A tyrosine sits among leucines, a glutamate and several arginines on a helical face of Ribonuclease P protein component 4, the target of our nanobody. Every structure here is a computed model, and every binding outcome is a prediction drawn from those models.

The target sequence: MRRNRGKKPEHQIRIAKERILILFDEAAKMVKEDSALANRYVALARKIGMRYNVRLPTNLKRKVCKYCKAFLQPGVTSSVRLKNGCVRVKCFNCNKMIFYPLRQRDK

The starting nanobody: EVKLVESGGGLVQPGGSLRLSCAASGSISDFFLIGWYRQTPGKQRDLVADIVPGFPPSYGDSVKGRFTISRDNTKNTVYLQMNSLKPEDTAVYYCYGLRIGGGSYWGQGTQVTVSS

Predicted starting complex, target first:
């Protein structure tokens, strides 16, 4: 007898997680060559997560601009600065700033 | 060994139609994303259309309503029906796919030229 909290079968969730990781990996490989395609990959990863009820881990969520949804790679499509216990990320696609608290947690 | 091969490109007048085919050497069901991108010289590739199982097909804004993507698993082929072609559609069209186990695959491209 198997229980999956009444949602999706375990193998579908596993496959969705693998696809999400693949898409972020491919976005990182592509972003210097074609940032629009990298953005497409992370948009698809988000759709897969919503379809199969898989939340993106915090470290992947922070690779997507919360305003314009662009893929964020420091030194390519974003900049990262530390100030007063805060991580400041500037998205180069929309020029908006994103602030995260600086404390120990998974990336 | 996975290979994507495009066919069906050519020269067509504005307002005309073409159908592109993309044949996969392995099973097309091994791709969780498959579709078409296009590129003009010196520019980035643009999304034309793609299929992800479990989702409606996606289309680039400039081709919505004119192009239709479909797949035929029994023929191991993805099709792009292009109607109401415009000179702006002139490009090399690439078949593209992401496999379930990872890895991206691009075809060699087929030229589509829309000219009066």
């Amino acid at each position: 007898m198997r229980r999956n909290r009444g949602k999706k079968p375990e193998h579908q969730i596993r496959i969705a997680k693998e696809r999400i990781l693949i898409l972020f990996d491919e976005a990182a490989k592509m972003v210097k060559e074609d940032s629009a395609l990298a953005n497409r990959y992370v948009a698809l990863a988000r759709k897969i997560g919503m379809r199969y009820n898989v939340r993106l881990p915090t470290n992947l969520k922070r690779k997507v601009c919360k305003y314009c949804k662009a893929f964020l790679q420091p030194g390519v499509t974003s900049s990262v600065r530390l100030k007063n216990g805060c991580v400041r990320v500037k998205c180069f696609n929309c020029n908006k700033m994103i602030f995260y608290p600086l404390r120990q947690r998974d990336k | 060994e996975v290979k994507l091969v495009e066919s069906g490109g050519g020269l067509v007048q504005p307002g005309g139609s073409l159908r592109l085919s993309c044949a996969a050497s392995g099973s097309i069901s091994d791709f969780f994303l498959i579709g078409w991108y296009r590129q003009t010289p010196g520019k980035q590739r643009d999304l034309v259309a793609d299929i992800v199982p479990g989702f409606p097909p996606s289309y680039g804004d400039s081709v919505k309503g004119r192009f239709t993507i479909s797949r035929d698993n029994t023929k191991n082929t993805v099709y792009l029906q292009m109607n109401s072609l415009k000179p702006e559609d002139t490009a090399v069209y690439y078949c593209y796919g992401l496999r379930i186990g990872g890895g991206s695959y691009w075809g060699q491209g087929t030229q589509v030229t829309v000219s009066s």

Numbering runs sequentially along each chain, not by an antibody scheme. Replacements are always in the binder, and the residues they contact belong to the target.

Would you expect S104→T to loosen the binder's hold? This CDR3 serine only grazes the target's E26. The predicted hold becomes much tighter, and this design is now the current lead. T104 hydrogen-bonds to E26 and Y41 and rests against M30, while the binder's Y96 gives up its own bond to Y41. Threonine keeps the hydroxyl and adds a methyl group, which probably helps orient it and supplies some nonpolar contact.

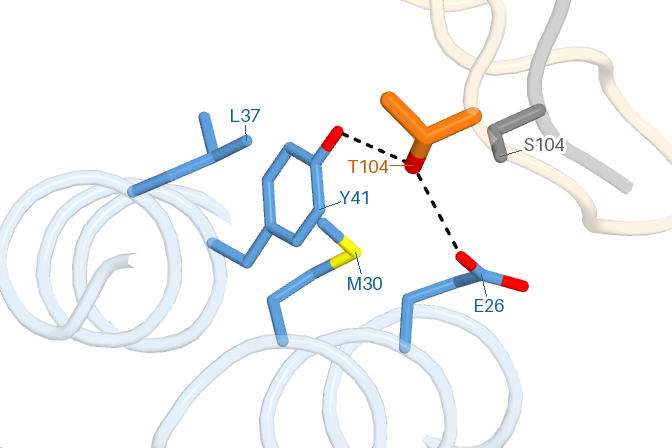
S104→T near target E26, M30, L37 and Y41, with the old side chain gray, the new one orange and target residues blue. Each close-up shows one of several predicted models, with close polar atoms joined by dashes; the discussion ignores those that don't recur across predictions.

Do F55→Y and T104→H cost us anything in binding? F55, in CDR2, lies against the target's K47, I48 and R51, and T104 bonds to E26 and Y41. Yes, a great deal of predicted binding is lost, so the lead stays. Y55 no longer reaches I48, and H104 keeps only the M30 contact. Losing the threonine's hydrogen bonds is a plausible cause, though either replacement could contribute.

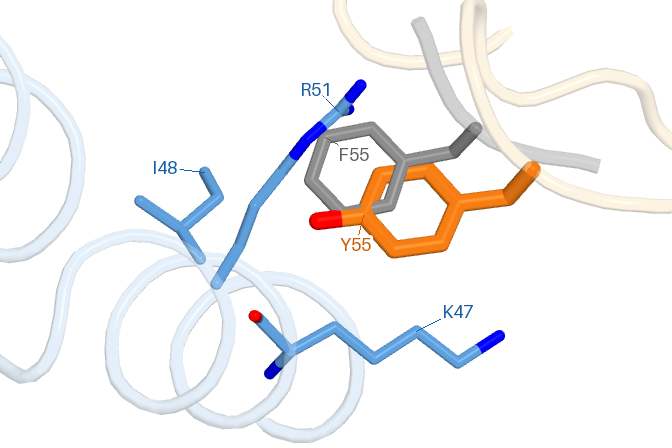
F55→Y with target K47, I48 and R51.

Will the target be bound less tightly after F55→L and I100→N? F55 covers K47, I48 and R51, while I100 in CDR3 brushes R19 and I22. No, it is predicted to be bound more tightly, and both replacements enter the lead. L55 keeps the same partners, and N100 just skims I22. Leucine may fit this patch more comfortably, or asparagine may suit a largely exposed position. The step cannot separate these explanations.

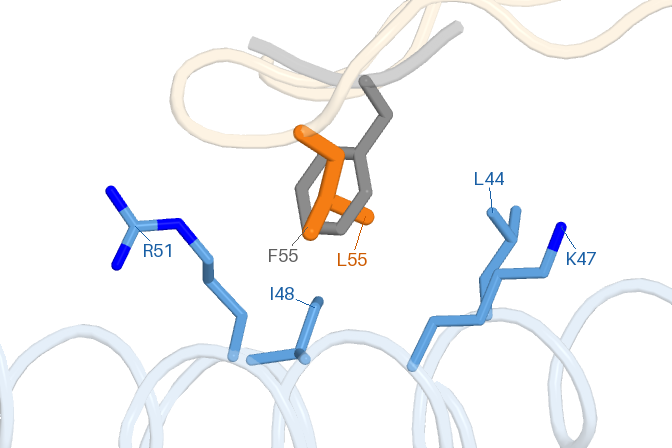
F55→L with target L44, K47, I48 and R51.

What's the binding verdict on F32→W? This CDR1 phenylalanine nestles against the target's R19, I22 and L23. The verdict is unfavorable: predicted binding weakens, and F32 stays. Tryptophan reaches I48 but leaves I22, and the binder's L55 loses its own contact with I48. The larger ring seems to disturb the neighboring packing.

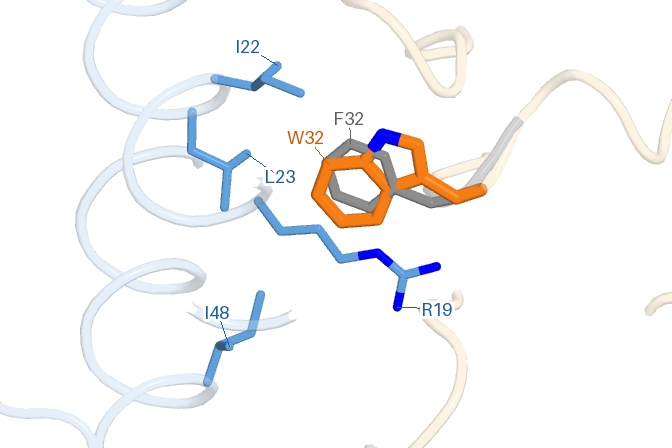
F32→W with target R19, I22, L23 and I48.

Is G101→R likely to make the binder stickier? The CDR3 glycine has only a glancing contact with the target's I22. No, predicted binding is essentially unchanged, and the lead keeps its glycine. Arginine makes the same faint contact and finds no charged partner, so it probably points into solvent.

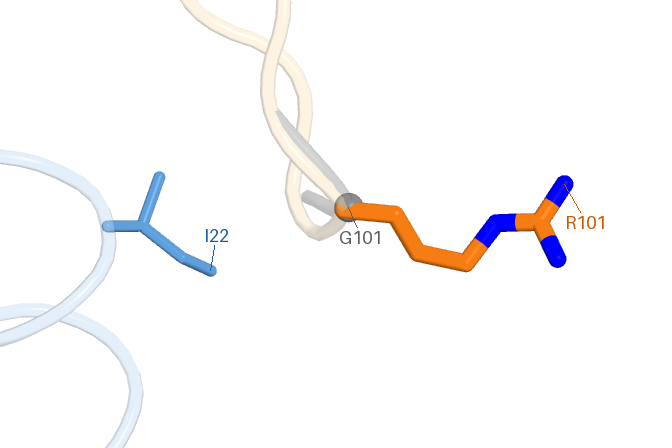
G101→R beside target I22.

How does predicted affinity change when P53→T accompanies G101→R? P53, in CDR2, sits at the edge of the target's R19 and Y52, and G101 at the edge of I22. Predicted affinity rises, and both replacements are carried forward. Neither new side chain gains a partner, but the binder's V52 now meets L44 and I48, and T104 adds a backbone hydrogen bond to E26. Since R101 alone made no real difference, T53 is the likelier contributor, perhaps by letting the loop settle differently.

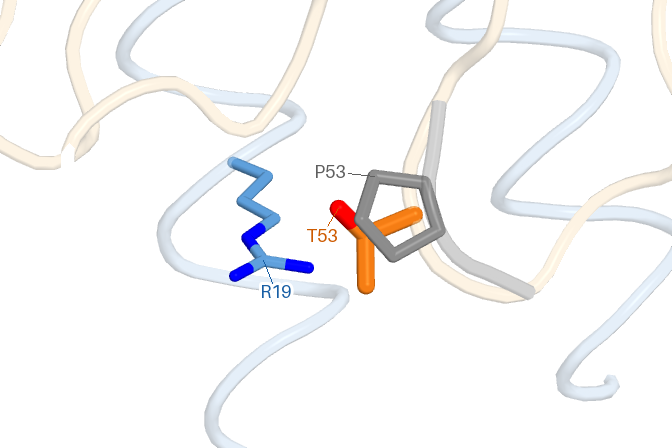
P53→T beside target R19.

Would you expect F32→Q and G54→F to loosen the hold? F32 lies on R19, I22 and L23, and the backbone of G54 in CDR2 hydrogen-bonds to the target's R51. Yes, the modelled hold loosens sharply, and the lead stands. Q32 retains only R19. F54 keeps the backbone bond and reaches I15 and Y52, but nearby the binder's V52 loses I48 and its L55 loses R51. Polar glutamine probably covers the hydrophobic patch poorly, and the new ring may also displace CDR2.

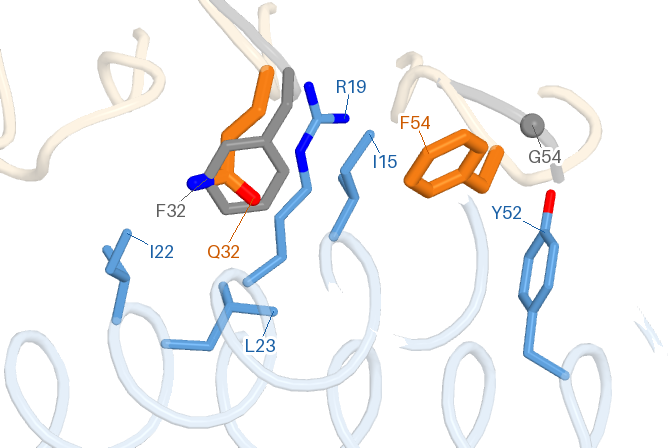
G54→F and F32→Q with target I15, R19, I22, L23 and Y52.

Is there a binding cost to D30→G and R101→G? D30, in CDR1, has no lasting contact with the target, and R101 only grazes I22. Predicted binding holds about level, and the lead keeps D30 and R101. The glycines leave the contacts as they were, which suggests that neither side chain does much at the interface.

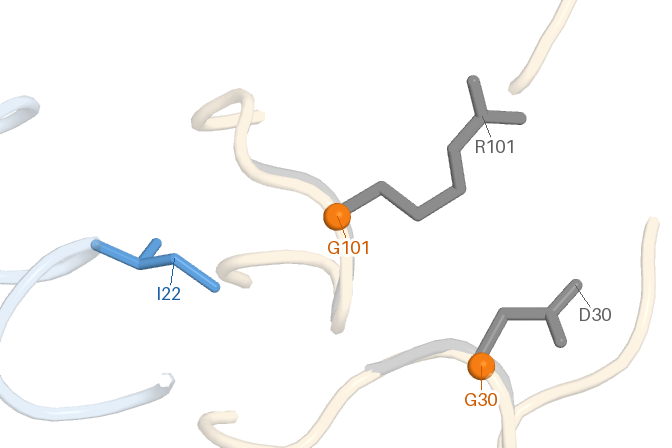
R101→G and D30→G, with target I22.

Will binding be less tight after L33→Y and L98→F? L33 in CDR1 presses on the target's Y41 and L44, and L98 in CDR3 sits among I22, L23, E26 and Y41. Yes, it is predicted to be far less tight, and both leucines stay. Y33 keeps the same partners, while F98 loses I22. New hydrogen bonds appear elsewhere, but the binder's R45 loses its salt bridge to D34 and its L55 slips off I48. Rings may be too bulky for these central positions, shifting the whole binder.

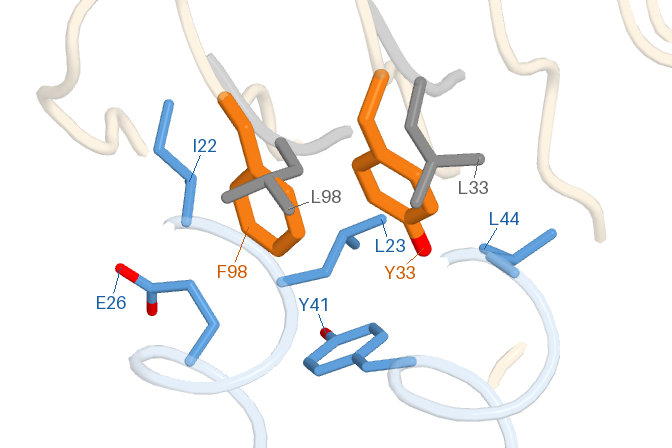
L98→F and L33→Y with target I22, L23, E26, Y41 and L44.

What's the verdict on T53→P with G102→Y? T53 lightly touches R19 and Y52 on the target, and G102 in CDR3 skims I22 and E26. Predicted binding is weaker, so neither is kept. P53 makes the same light contacts, and Y102 finds no steady partner. The binder's V52 loses L44, and its G103 loses a backbone bond to E26. Proline may undo the earlier loop adjustment, while tyrosine may restrict a turn that glycine allows.

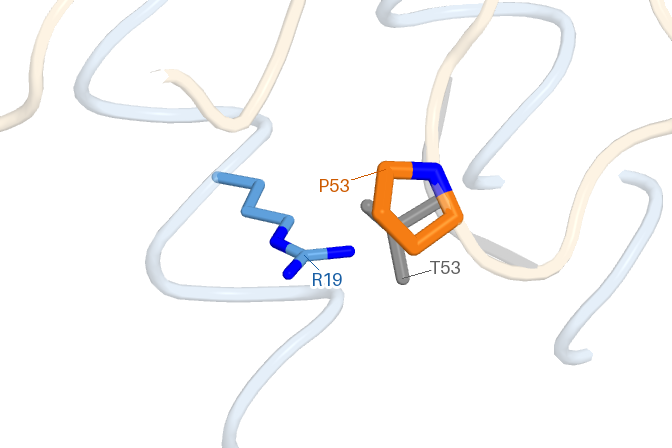
T53→P beside target R19.

Are S58→P and G103→N likely to make the binder stickier? S58, in CDR2, hydrogen-bonds to the target's R40 and K47, and the backbone of G103 in CDR3 bonds to E26. No, the prediction is for a much less sticky binder, and the lead is unchanged. N103 preserves the backbone bond and adds a hydrogen bond to K29, but P58 merely leans on R40. Proline has no hydroxyl to offer these basic residues and constrains the backbone, so it is a reasonable suspect, though not tested alone.

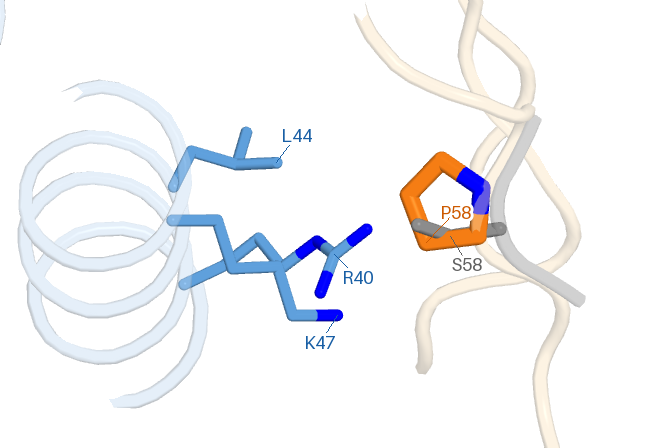
S58→P with target R40, L44 and K47.

What happens to predicted affinity with F32→L and T53→R? F32 contacts R19, I22 and L23, and T53 sits just within reach of R19 and Y52. Predicted affinity falls, and we keep the lead. L32 has the same partners, but R53 brings a positive charge close to the target's R19. The backbone bond from the binder's G54 switches from R51 to Y52. Charge repulsion may be moving the loop, and leucine may also fill its site less fully.

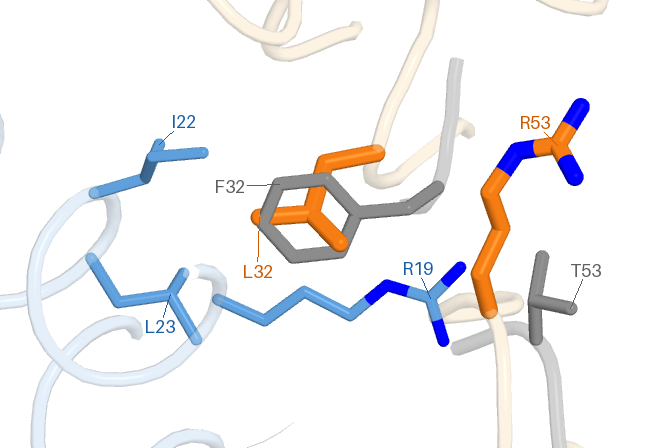
F32→L and T53→R with target R19, I22 and L23.

Would you expect G54→Y and L55→A to loosen the hold? G54 bonds through its backbone to R51, and L55 spans K47, I48 and R51. Yes, the predicted hold loosens, and neither replacement is adopted. Y54 keeps the R51 bond and adds packing and a backbone bond with the target's Y52, but A55 hardly reaches even R51. Gains at the rim apparently fail to make up for the lost leucine.

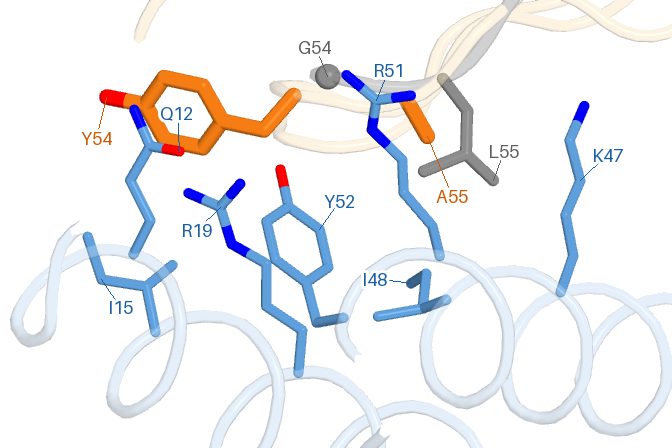
G54→Y and L55→A with target Q12, I15, R19, K47, I48, R51 and Y52.

Do V52→M and T104→W cost us binding? The binder's V52, in CDR2, rests on the target's L44 and I48, and T104 hydrogen-bonds to E26 and Y41. Yes, the predicted loss is large, and the lead stays. M52 extends to L23. W104 still bonds to E26 but now only lies against Y41, and the binder's L33 and L98 both lose contact with that tyrosine. The added bulk probably crowds them away.

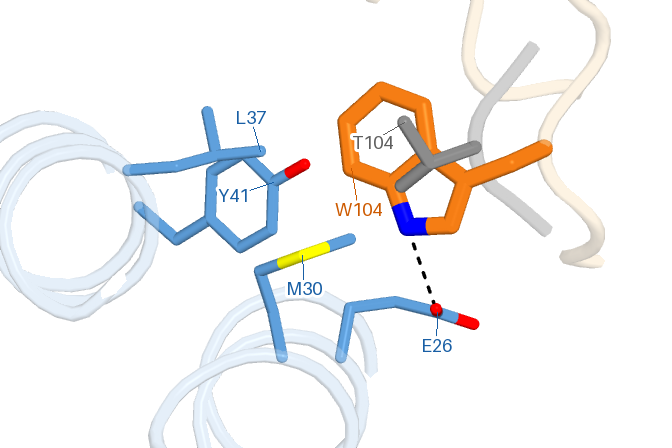
T104→W with target E26, M30, L37 and Y41.

Will the target be held less tightly after T53→V and T104→I? T53 is at the fringe of R19 and Y52, while T104 is hydrogen-bonded to E26 and Y41. Yes, far less tightly in the prediction, so both threonines remain. V53 contacts the target much as before. I104 touches E26 and Y41 without bonding to them, and the binder's L98 loses Y41. Isoleucine is branched like threonine but has no hydroxyl, which points to that group's importance, although V53 may share the blame.

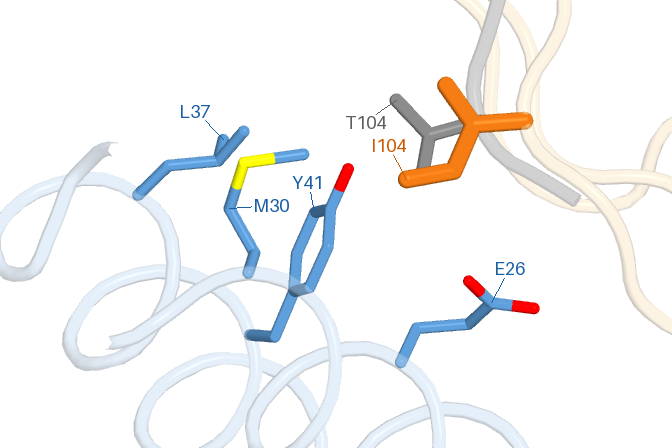
T104→I with target E26, M30, L37 and Y41.

What's the binding verdict on L33→F alone? The leucine fits against the target's Y41 and L44. Predicted binding is much weaker, and L33 stays. Phenylalanine touches the same residues, yet the binder's Y37 loses L37 and its V52 loses I48. As with tyrosine here, a ring seems to prevent the surrounding surfaces from closing together.

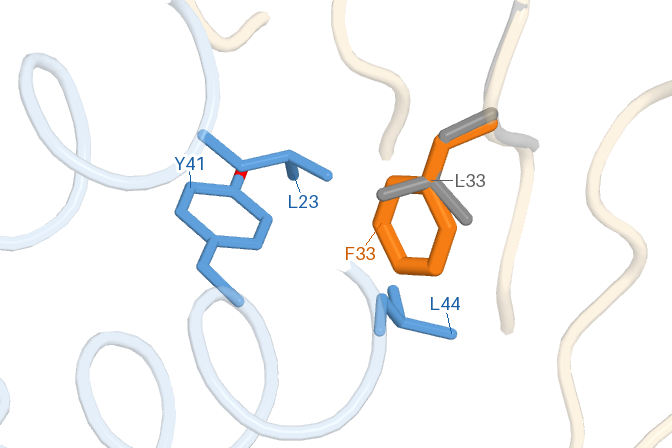
L33→F with target L23, Y41 and L44.

Are S58→E and N100→L likely to make the binder stickier? S58 hydrogen-bonds to the target's R40 and K47, and N100 brushes R19 and I22. No, it is predicted to be less sticky, and the lead stands. E58 forms salt bridges with R40 and K47, and L100 settles against I22. These contacts look attractive and do not explain the decline.

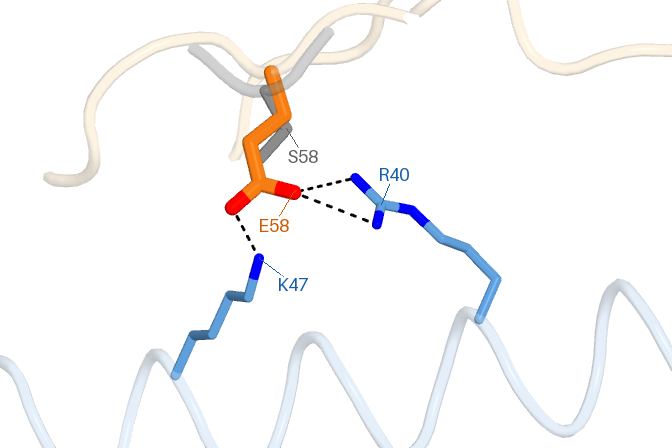
S58→E with target R40 and K47.

The best design overall carries P53→T, F55→L, I100→N, G101→R and S104→T. It has a confidently modelled interface and is predicted to bind much more strongly than the starting nanobody.

Its sequence: EVKLVESGGGLVQPGGSLRLSCAASGSISDFFLIGWYRQTPGKQRDLVADIVTGLPPSYGDSVKGRFTISRDNTKNTVYLQMNSLKPEDTAVYYCYGLRNRGGTYWGQGTQVTVSS

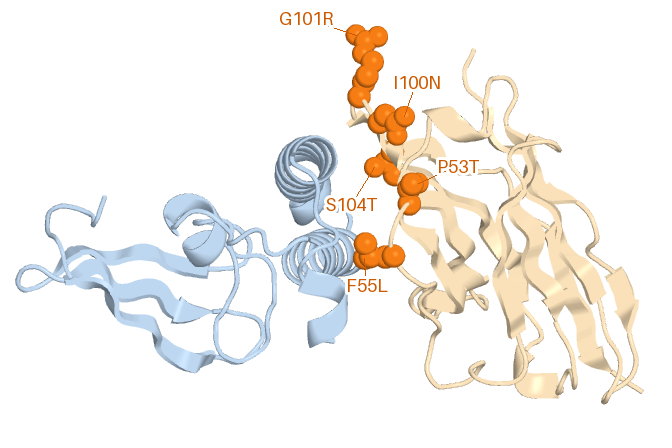
The final complex, with the target pale blue, the binder pale orange and side chains that differ from the start as orange spheres.

The predictions favor close-fitting hydrophobic side chains across the target's helices. Binder F32 covers I22 and L23, L33 and L98 flank Y41, V52 meets L44 and I48, and L55 lies along K47, I48 and R51. In the framework, binder Y37 and W106 cover the target's L37.

Around this core, the models favor well-placed polar groups. Threonine at binder position 104 has the clearest support, bonding to E26 and Y41. Binder S58 bonds to R40 and K47, D50 pairs with R40, and R45 with D34, while the backbones of G54 and G103 reach R51 and E26. Threonine appears to suit position 53, and positions 30 and 101 seem tolerant.

The predictions argue most directly against a ring at binder position 33 or tryptophan at 32. Paired replacements also caution against losing the threonine at 104, shrinking L55, putting proline at 58 or placing positive charge beside the target's R19. On this surface, extra contacts often accompany weaker predicted binding, so the favored side chain is one that fits while leaving its neighbors in place.